The target was the head decoration protein of Cereibacter sphaeroides.

Target sequence: MTVFTQGKRACEGLMSEAPGQRSREGIVISAGAGIIAPMTVLGKKLHSSLAATASASPAGKGTLTLAAPPVGPGAKAGVYKVVIVEPATNAGAFVVEDPSGVIVGNGTVGVAFTGEIKFTLADGATDWAAGDFVTVTVPAGSGEYIPSDVTATDGSQIAAAVNLYGCDATSAAQAVSAIVRDAEVNGNFLTYHASRDQASEKAAAVADLAAAGIIVR

Starting minibinder: MKLKLVPEDEIFNLELLKSSDLDEFIEIMDQAGEDYDFEFEDEDFDFDLDDEEYKVKDIDFLKDNKGNNKIDIFYYYDGELRHYVFEIIQ

Predicted structure:
């Protein structure tokens, strides 16, 4: 890209940040991430992408069967609650509450639900009653950061930070300073994971950073 | 104290020291403000913390992954934000 041999400079592109360094945190970049240039767009490993567990259903009620994989876009670590709100014979309507109690979807007994978690809630010998529920637990991720790969499924596909200093995380995890909120950065200095080779994928990362309070200009 | 510039290709694996040690941060700022006695190995760096032309925005205390401490000094020069990383030498 550049004809110059000079590499990326520490903090290059940082335009402004909140006073008292509220914008910065020490983060850990995962072992195996390789050599990370300054000002790389990073995502956080928020949750497991491989496993979730469902609680036992109430006696006589149908089973909640998790899909493979059991999570989808926007999944959060923690305990989801699948609650019956309108019972019906051999059926029923339910809502899905995320770990914070926010309703993130609704569905029908017997019909696959696709959202932050993915499952089918079956009918059982005993029909579901209003207020019956099953929980789905999504294990927490490591909380470590990695260059934001658009194909990732553990939450790191969502851009969440920009490191200020480069590091070599090839063989070991590395602690580094990063911008995680309340800052403006010059987009011309950002380094993206190779999976973000299209303008739309970079724009999605920019939108993710904006949602975190990091404005790319 | 005497500061030596860290070359750009050695600015690597740096984490902020946990600023929960507020007493350490306050002590360093008091020394800088009271004494103005940063000496720089490179004489081209001549910050006067009370000089209105140079306005220090922040001083960051950092460590590398070998435990070496660094100082990142952010300042304005002619209205432009600049910064350099230093190591402390005795």
């Amino acid at each position: 890209m550049t004809v110059f041999t000079q590499g990326k400079r520490a903090c290059e592109g940082l335009m402004s940040e909140a006073p008292g360094q509220r914008s910065r945190e020490g983060i850990v970049i995962s072992a195996g991430a390789g050599i990370i240039a300054p000002m790389t767009v990073l995502g956080k490993k928020l949750h497991s992408s491989l496993a979730a567990t469902a609680s036992a259903s109430p006696a006589g009620k149908g089973t909640l069967t998790l899909a493979a994989p059991p999570v989808g876009p926007g999944a959060k670590a923690g305990v989801y609650k699948v609650v019956i709100v309108e019972p019906a014979t051999n059926a029923g309507a339910f809502v899905v509450e995320d770990p914070s109690g926010v309703i993130v979807g609704n569905g029908t007994v017997g019909v696959a639900f696709t959202g932050e978690i993915k499952f089918t809630l079956a009918d059982g010998a005993t029909d579901w009653a209003a207020g019956d529920f099953v929980t789905v637990t999504v294990p927490a991720g490591s909380g470590e950061y990695i260059p934001s790969d658009v194909t990732a499924t553990d939450g790191s596909q969502i851009a969440a930070a920009v490191n200020l200093y480069g590091c070599d995380a090839t063989s070991a995890a590395q602690a580094v300073s990063a911008i995680v909120r309340d800052a403006e950065v010059n987009g011309n200095f950002l380094t993206y994971h190779a999976s973000r080779d299209q303008a739309s994928e970079k724009a999605a990362a920019v939108a993710d950073l904006a949602a975190a309070g990091i404005i790319v200009r | 104290m005497k500061l030596k510039l860290v070359p750009e290709d050695e600015i690597f694996n740096l984490e902020l020291l946990k600023s929960s040690d507020l007493d350490e941060f306050i002590e360093i700022m008091d020394q800088a403000g009271e004494d103005y006695d940063f000496e720089f190995e490179d004489e081209d760096f001549d910050f006067d913390l009370d000089d209105e032309e140079y306005k220090v925005k922040d001083i960051d205390f950092l460590k590398d992954n070998k435990g070496n401490n660094k100082i990142d000094i952010f300042y304005y020069y002619d209205g432009e934000l600049r910064h350099y990383v230093f190591e402390i030498i005795q």

Every structure and every change in binding here came from computer prediction, with nothing measured at the bench.

We begin with L16P, in the binder's second strand. The leucine had no contacts to speak of, because the starting design could not be placed reliably on the target. After the swap, predicted binding improved. A pose emerged, with P16 resting against target G26 and S177. Proline restricts the backbone, which may have helped this stretch settle against those small residues. This became the working design.

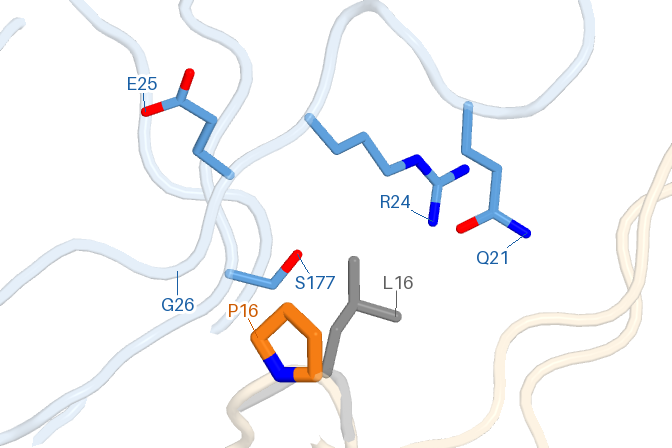
L16P near target Q21, R24, G26 and S177, with the old side chain gray, the new one orange and the target's residues blue. These views use one predicted model apiece and draw its polar contacts as dashes; the description keeps to bonds found in a majority of the models.

Next came D58T, in strand 4. The aspartate lay against target Q21 and hydrogen-bonded to it, close to the like charge of target E17. At first look, the swap seemed neutral for predicted binding. Threonine kept the hydrogen bond and shed both the repulsion and the packing, perhaps an even trade. The working design stayed as it was.

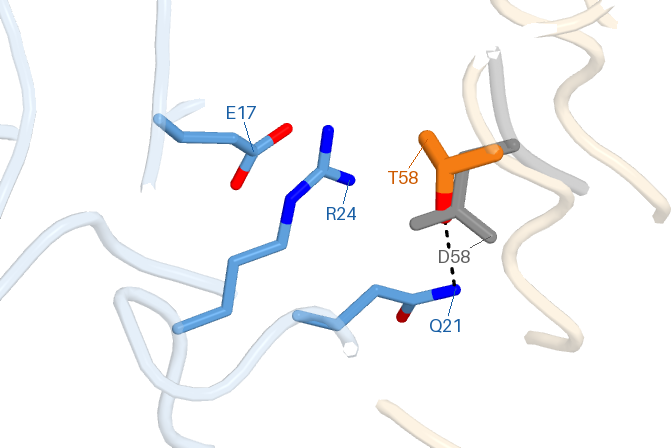
D58T with target E17, Q21 and R24.

Step three was D72M, in strand 5, where the aspartate touched and hydrogen-bonded to target Y165. This variant's modelled grip was looser than before. Methionine still leaned on the tyrosine, but the hydrogen bond passed to binder D60, and binder F74 lost its packing on target R24. A greasy side chain probably could not stand in for the carboxylate, and the swap was dropped.

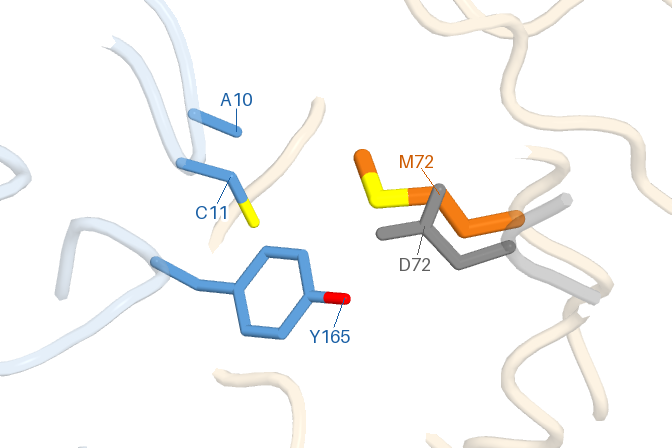
D72M with target A10, C11 and Y165.

N65F replaced a loop asparagine that hydrogen-bonded to target Q174. What this did to predicted binding was weaken it sharply, leaving no reliable pose. Phenylalanine's ring cannot make that bond, and its bulk may have suited this polar spot poorly. The asparagine stayed.

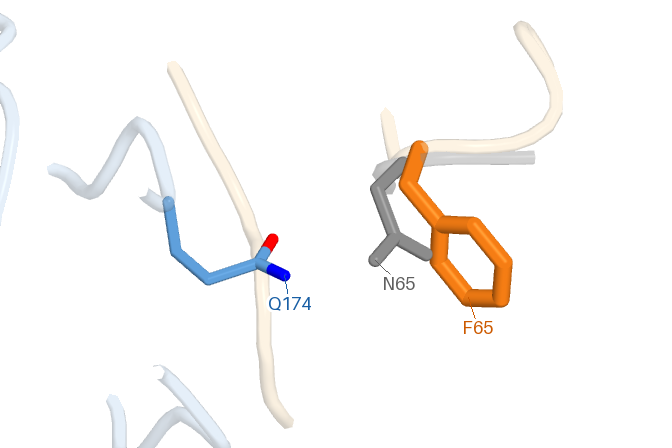
N65F beside target Q174.

Step five combined L14H, Y76R and L81M. The binder's loop residue L14 lay on target Y165 and paired its backbone with target S177. Y76, in strand 5, grazed target M15, while L81, in strand 6, sat against target L14 and M15. The computed consequence was much weaker binding, with no dependable pose. Lost hydrophobic packing is a plausible cause, though no single swap could be blamed. All three were discarded.

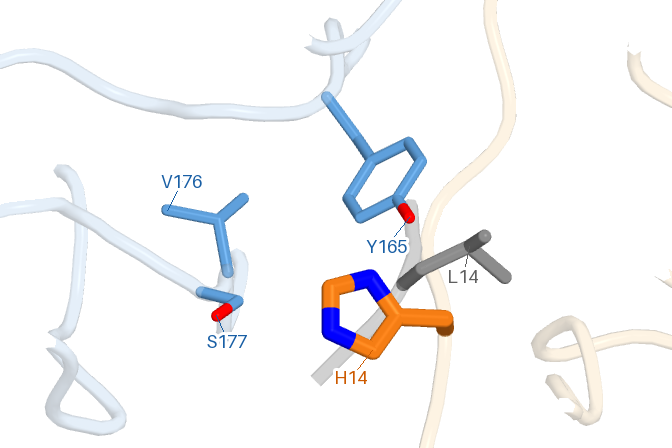
L14H with target Y165, V176 and S177.

D60E lengthened a strand 4 acid that touched target Q21 and formed a salt bridge with target R24. Predicted binding afterwards was essentially unchanged. Glutamate kept those contacts, lay along R24 and reached target Y165 and S177 with hydrogen bonds. The extra bonds brought no evident benefit, perhaps because a more flexible chain costs more to hold still. The swap was not adopted.

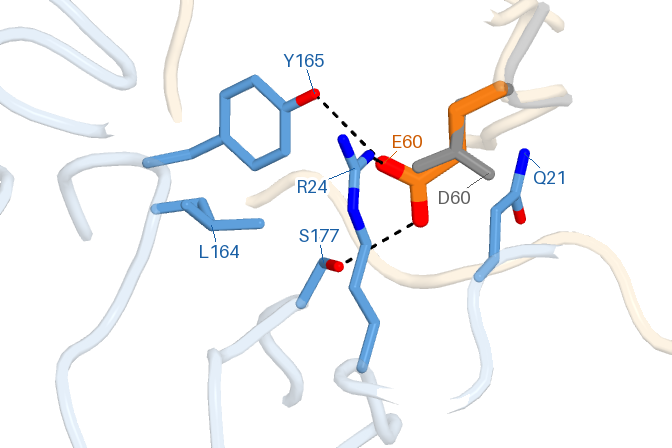
D60E with target Q21, R24, Y165 and S177.

Then came H83M, in strand 6. The histidine nestled against target A10 and C11 and hydrogen-bonded to the backbone of A10. This swap seemed to hurt binding in the prediction. Methionine kept only the packing on A10, and binder E8 also lost its bond to that backbone. In this pose, the histidine may have helped position the neighbouring contacts, and it was retained.

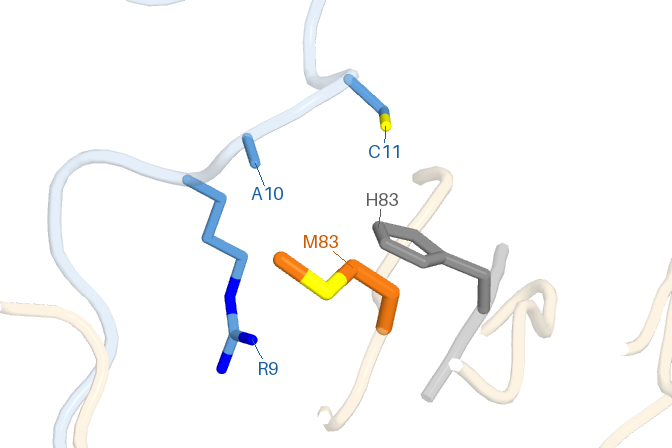
H83M with target R9, A10 and C11.

Step eight returned to the aspartate bonded to target Y165, with D72Q. The variant's predicted hold was far looser, and no trustworthy pose remained. Glutamine can form hydrogen bonds, so polarity alone was apparently not enough. Together with the methionine result, this suggested a need for aspartate's charge, its short reach or both. D72 stayed.

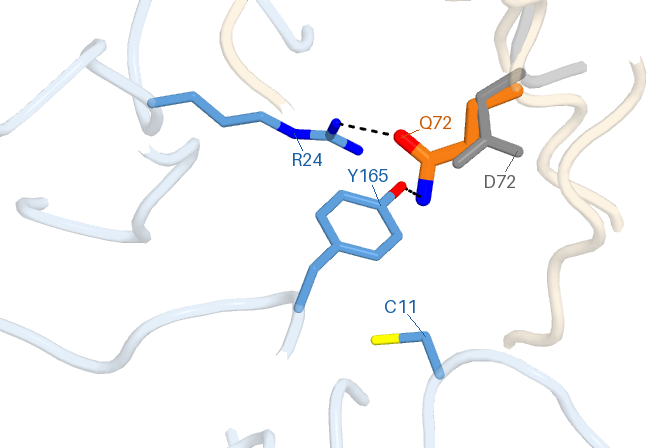
D72Q with target C11, R24 and Y165.

N13V altered a well-connected loop residue. The asparagine paired its backbone with target G166, hydrogen-bonded to the backbone of target D168, and touched target C167 and Q174. The swap weakened modelled binding severely, and the binder could no longer be placed with confidence. Valine lacks the amide, and its branching may have disfavoured the loop shape needed for backbone pairing. It was rejected.

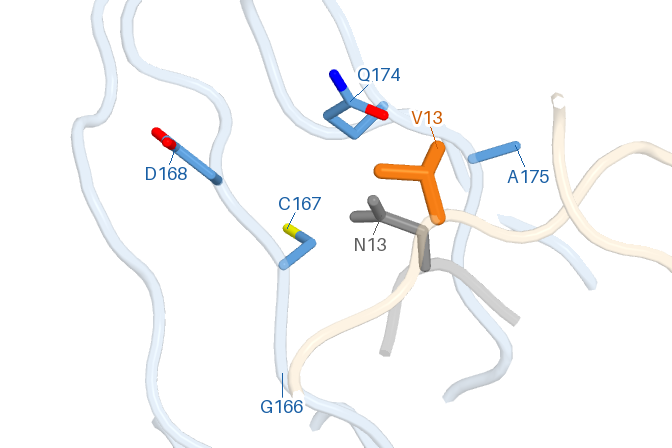
N13V with target G166, C167, D168 and Q174.

E8W changed a loop glutamate that lay against target R9 and hydrogen-bonded to the backbone of target A10. The predicted consequence was greatly weakened binding, again without a settled pose. A large aromatic group probably fitted poorly where a slimmer acid had sat beside an arginine. The glutamate remained.

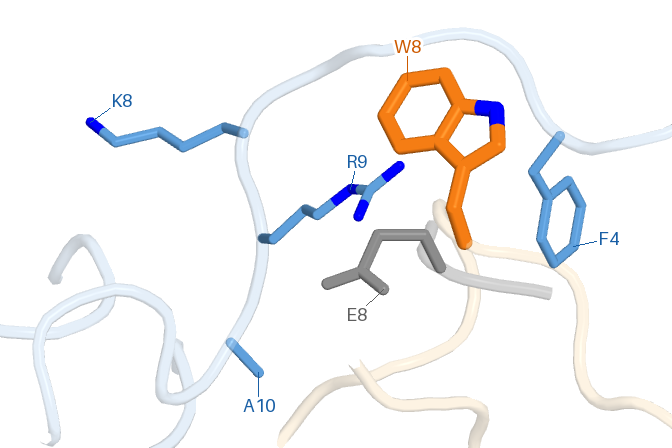
E8W with target K8, R9 and A10.

Step eleven was D60T, at the aspartate that touched target Q21 and formed a salt bridge with target R24. Binding after this swap was predicted to improve. Threonine hydrogen-bonded to both residues and still packed against Q21, although binder F12 lost touch with target D168. Since glutamate had brought no gain, a compact, strand-friendly polar residue may have mattered more than charge. T60 joined the working design.

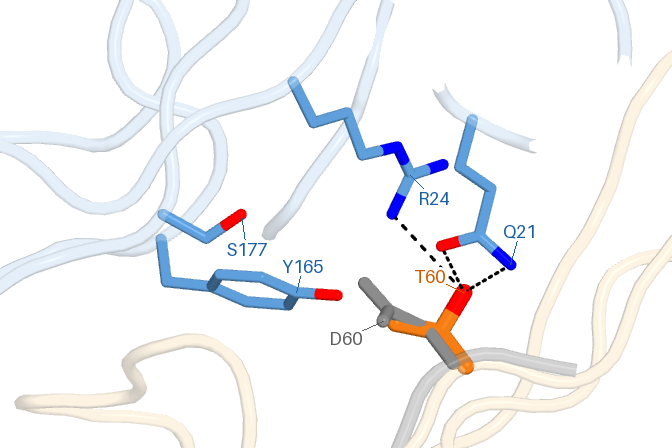
D60T with target Q21, R24, Y165 and S177.

D58T was then tried in this new background, where the aspartate still bonded to and touched target Q21, near target E17. This time it appeared to hurt predicted binding badly. T58 turned to hydrogen-bond with E17 and lie against target R24, while binder I59 and T60 lost contacts with Q21. Weaker anchoring there may have outweighed gains elsewhere, including a salt bridge from binder D72 to R24. The once neutral swap evidently depended on its neighbours, and it was left out.

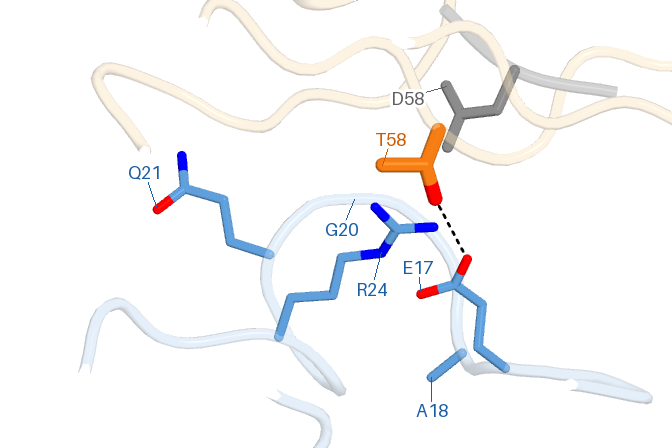
D58T with target E17, G20, Q21 and R24.

L81F enlarged the strand 6 leucine that rested on target L14. The variant's computed grip was much looser. Phenylalanine found no consistent partner, and binder I59 lost its backbone hydrogen bond to target Q21. The ring probably did not fit where leucine had, so L81 was kept.

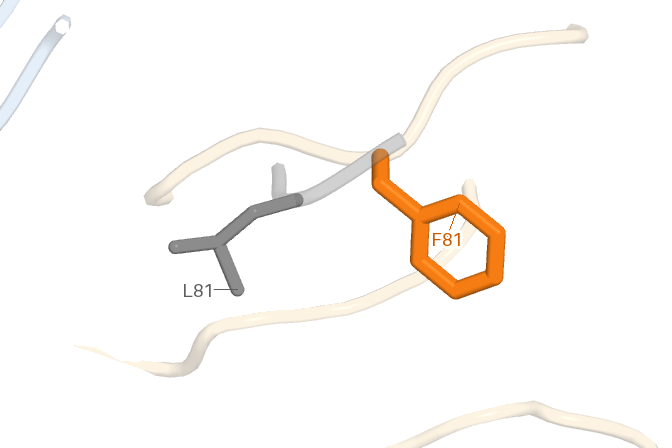
L81F, with the old binder laid onto the new pose and no target residue near enough to draw.

Step fourteen was H83I, replacing the histidine that touched target A10 and C11 and bonded to the A10 backbone. Its effect was to weaken predicted binding drastically. Isoleucine packed on both residues but made no hydrogen bond, and binder E8 lost its own bond to A10. As with methionine, leaving that backbone without these partners may have been the cost. The swap was set aside.

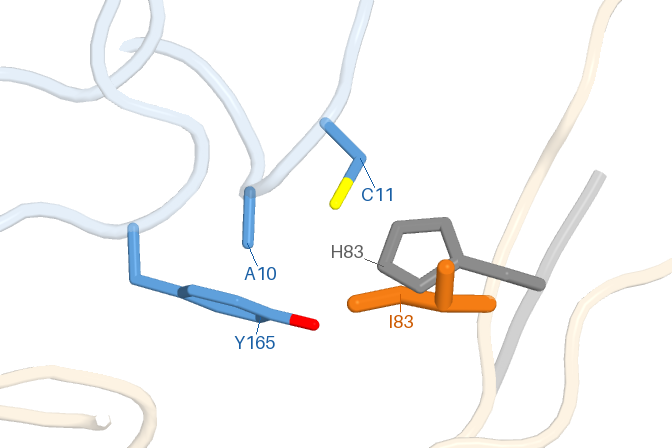
H83I with target A10, C11 and Y165.

Step fifteen brought K57N, D58T and H83I together. In strand 4, K57 had formed a salt bridge with target E17, and D58 had held target Q21. H83 had its contacts with target A10 and C11. The modelled consequence was stronger binding.

The binder shifted its pose. N57 hydrogen-bonded to target E17 and the backbone of target A18 and G20, and touched target P19. T58 lay against target G20, Q21 and R24, bonding to the arginine. I83 now paired backbone to backbone with target A10 and packed on it and target L14. Binder E8 let go of target R9 and A10, and binder L14 lost its pairing with target S177.

Two of these swaps had each been damaging alone in the same background, so the new pose probably changed what their positions needed. K57N was never tested alone and could not be given the credit. All three entered the working design.

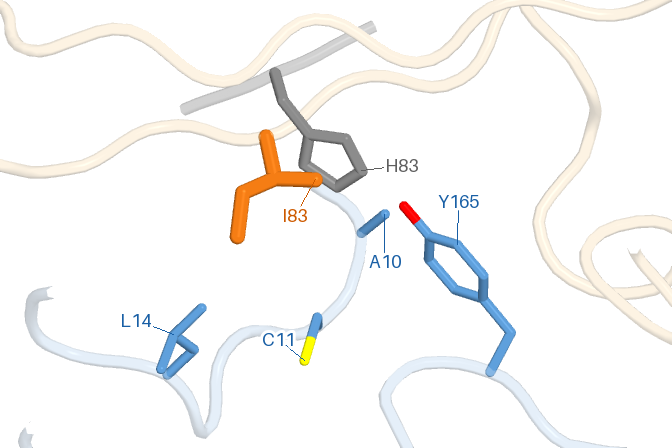
H83I with target A10, C11, L14 and Y165.

Next were L14I, I83Q and V85I. Binder L14 and V85 both leaned on target Y165, while I83 paired with target A10 and touched target L14. Predicted binding fell steeply, and no convincing pose survived. Reshaping two contacts with the tyrosine while making position 83 polar may have spoiled a close hydrophobic fit, but the effects could not be separated. None was kept.

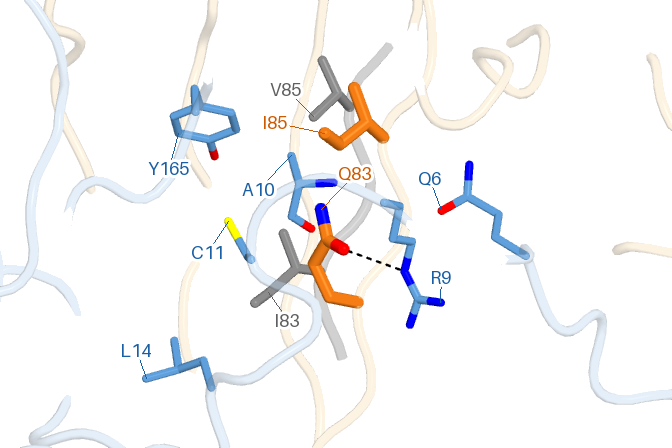
I83Q and V85I with target A10, C11, L14 and Y165.

Step seventeen combined F12I, F74S and I83T. The loop residue F12 spread across target I35, G166, C167 and D168. F74, in strand 5, covered target L14, E17, R24 and L164, and I83 held target A10 and L14. The set seemed to hurt computed binding considerably. I12 reached only G166 and C167, S74 merely brushed E17 and R24, and T83 touched just target C11. Shrinking all three side chains probably gave up too much buried surface, and the set was rejected.

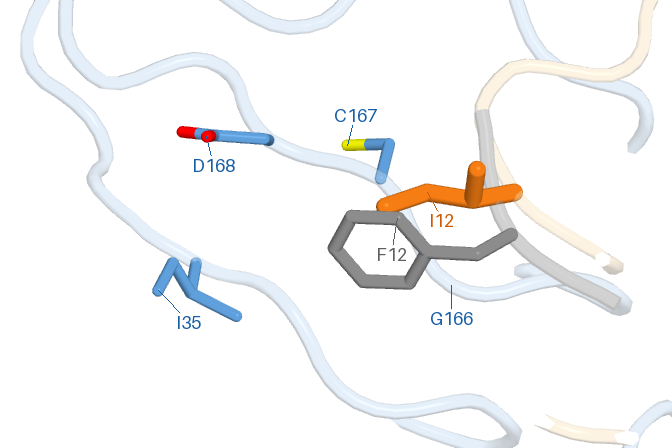
F12I with target I35, G166, C167 and D168.

E8D shortened the loop glutamate, which by now only skimmed target K8. The variant's predicted grip was no tighter or looser than before. Aspartate skimmed K8 too, while binder R82 lost its contact with target R9 and the accompanying repulsion. In this pose, position 8 apparently contributed little. The working design was unchanged.

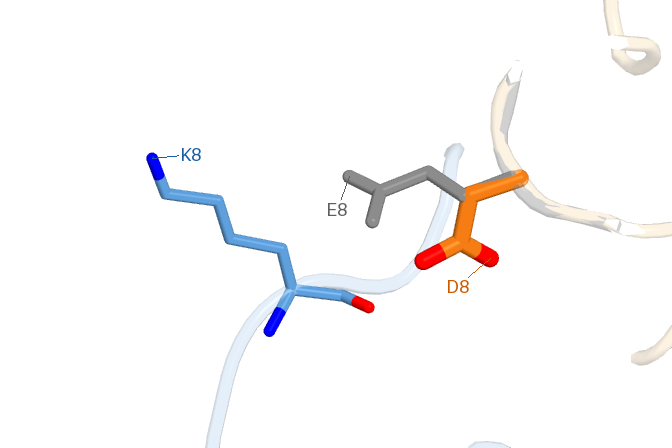
E8D beside target K8.

The best design was therefore the one from step fifteen, carrying L16P, K57N, D58T, D60T and H83I. It had a confidently modelled interface and far better predicted binding than the start.

Final sequence: MKLKLVPEDEIFNLEPLKSSDLDEFIEIMDQAGEDYDFEFEDEDFDFDLDDEEYKVNTITFLKDNKGNNKIDIFYYYDGELRIYVFEIIQ

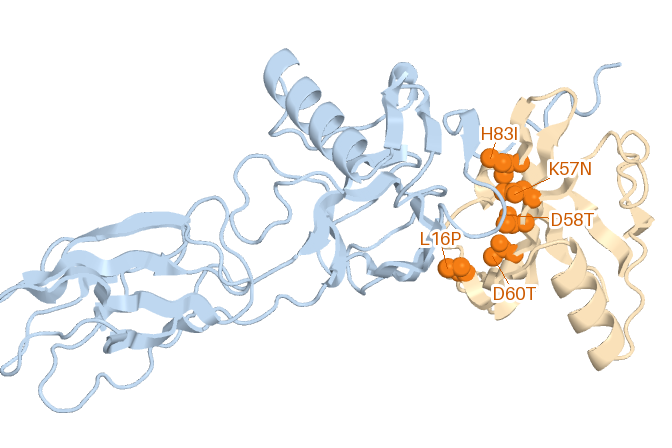
The final complex, with the target pale blue, the binder pale orange and the side chains that differ from the start as orange spheres.

For this target, the predictions favored hydrophobic packing framed by short polar side chains. Binder L81 and I83 covered target L14, and binder I11, L14 and V85 gathered around target Y165. Aromatic rings at binder positions 12 and 74 made broad contacts, though they were only tested in combination. Proline at 16 first gave a defined pose.

On the polar side, the predictions favored binder N13 against the backbone of target G166 and D168, and binder D72 between target Y165 and R24. Along target E17 to R24, they favored asparagine at binder 57 and threonine at 58, together with isoleucine at 83. Threonine at 60 helped earlier, although it had no clear contact in the final pose.

They argued against bulky aromatics at binder positions 8, 65 and 81, against replacing N13 or D72, and against shrinking several hydrophobic contacts at once. They also cautioned against judging a swap apart from its neighbours, since D58T and H83I helped only as part of a set that moved the pose.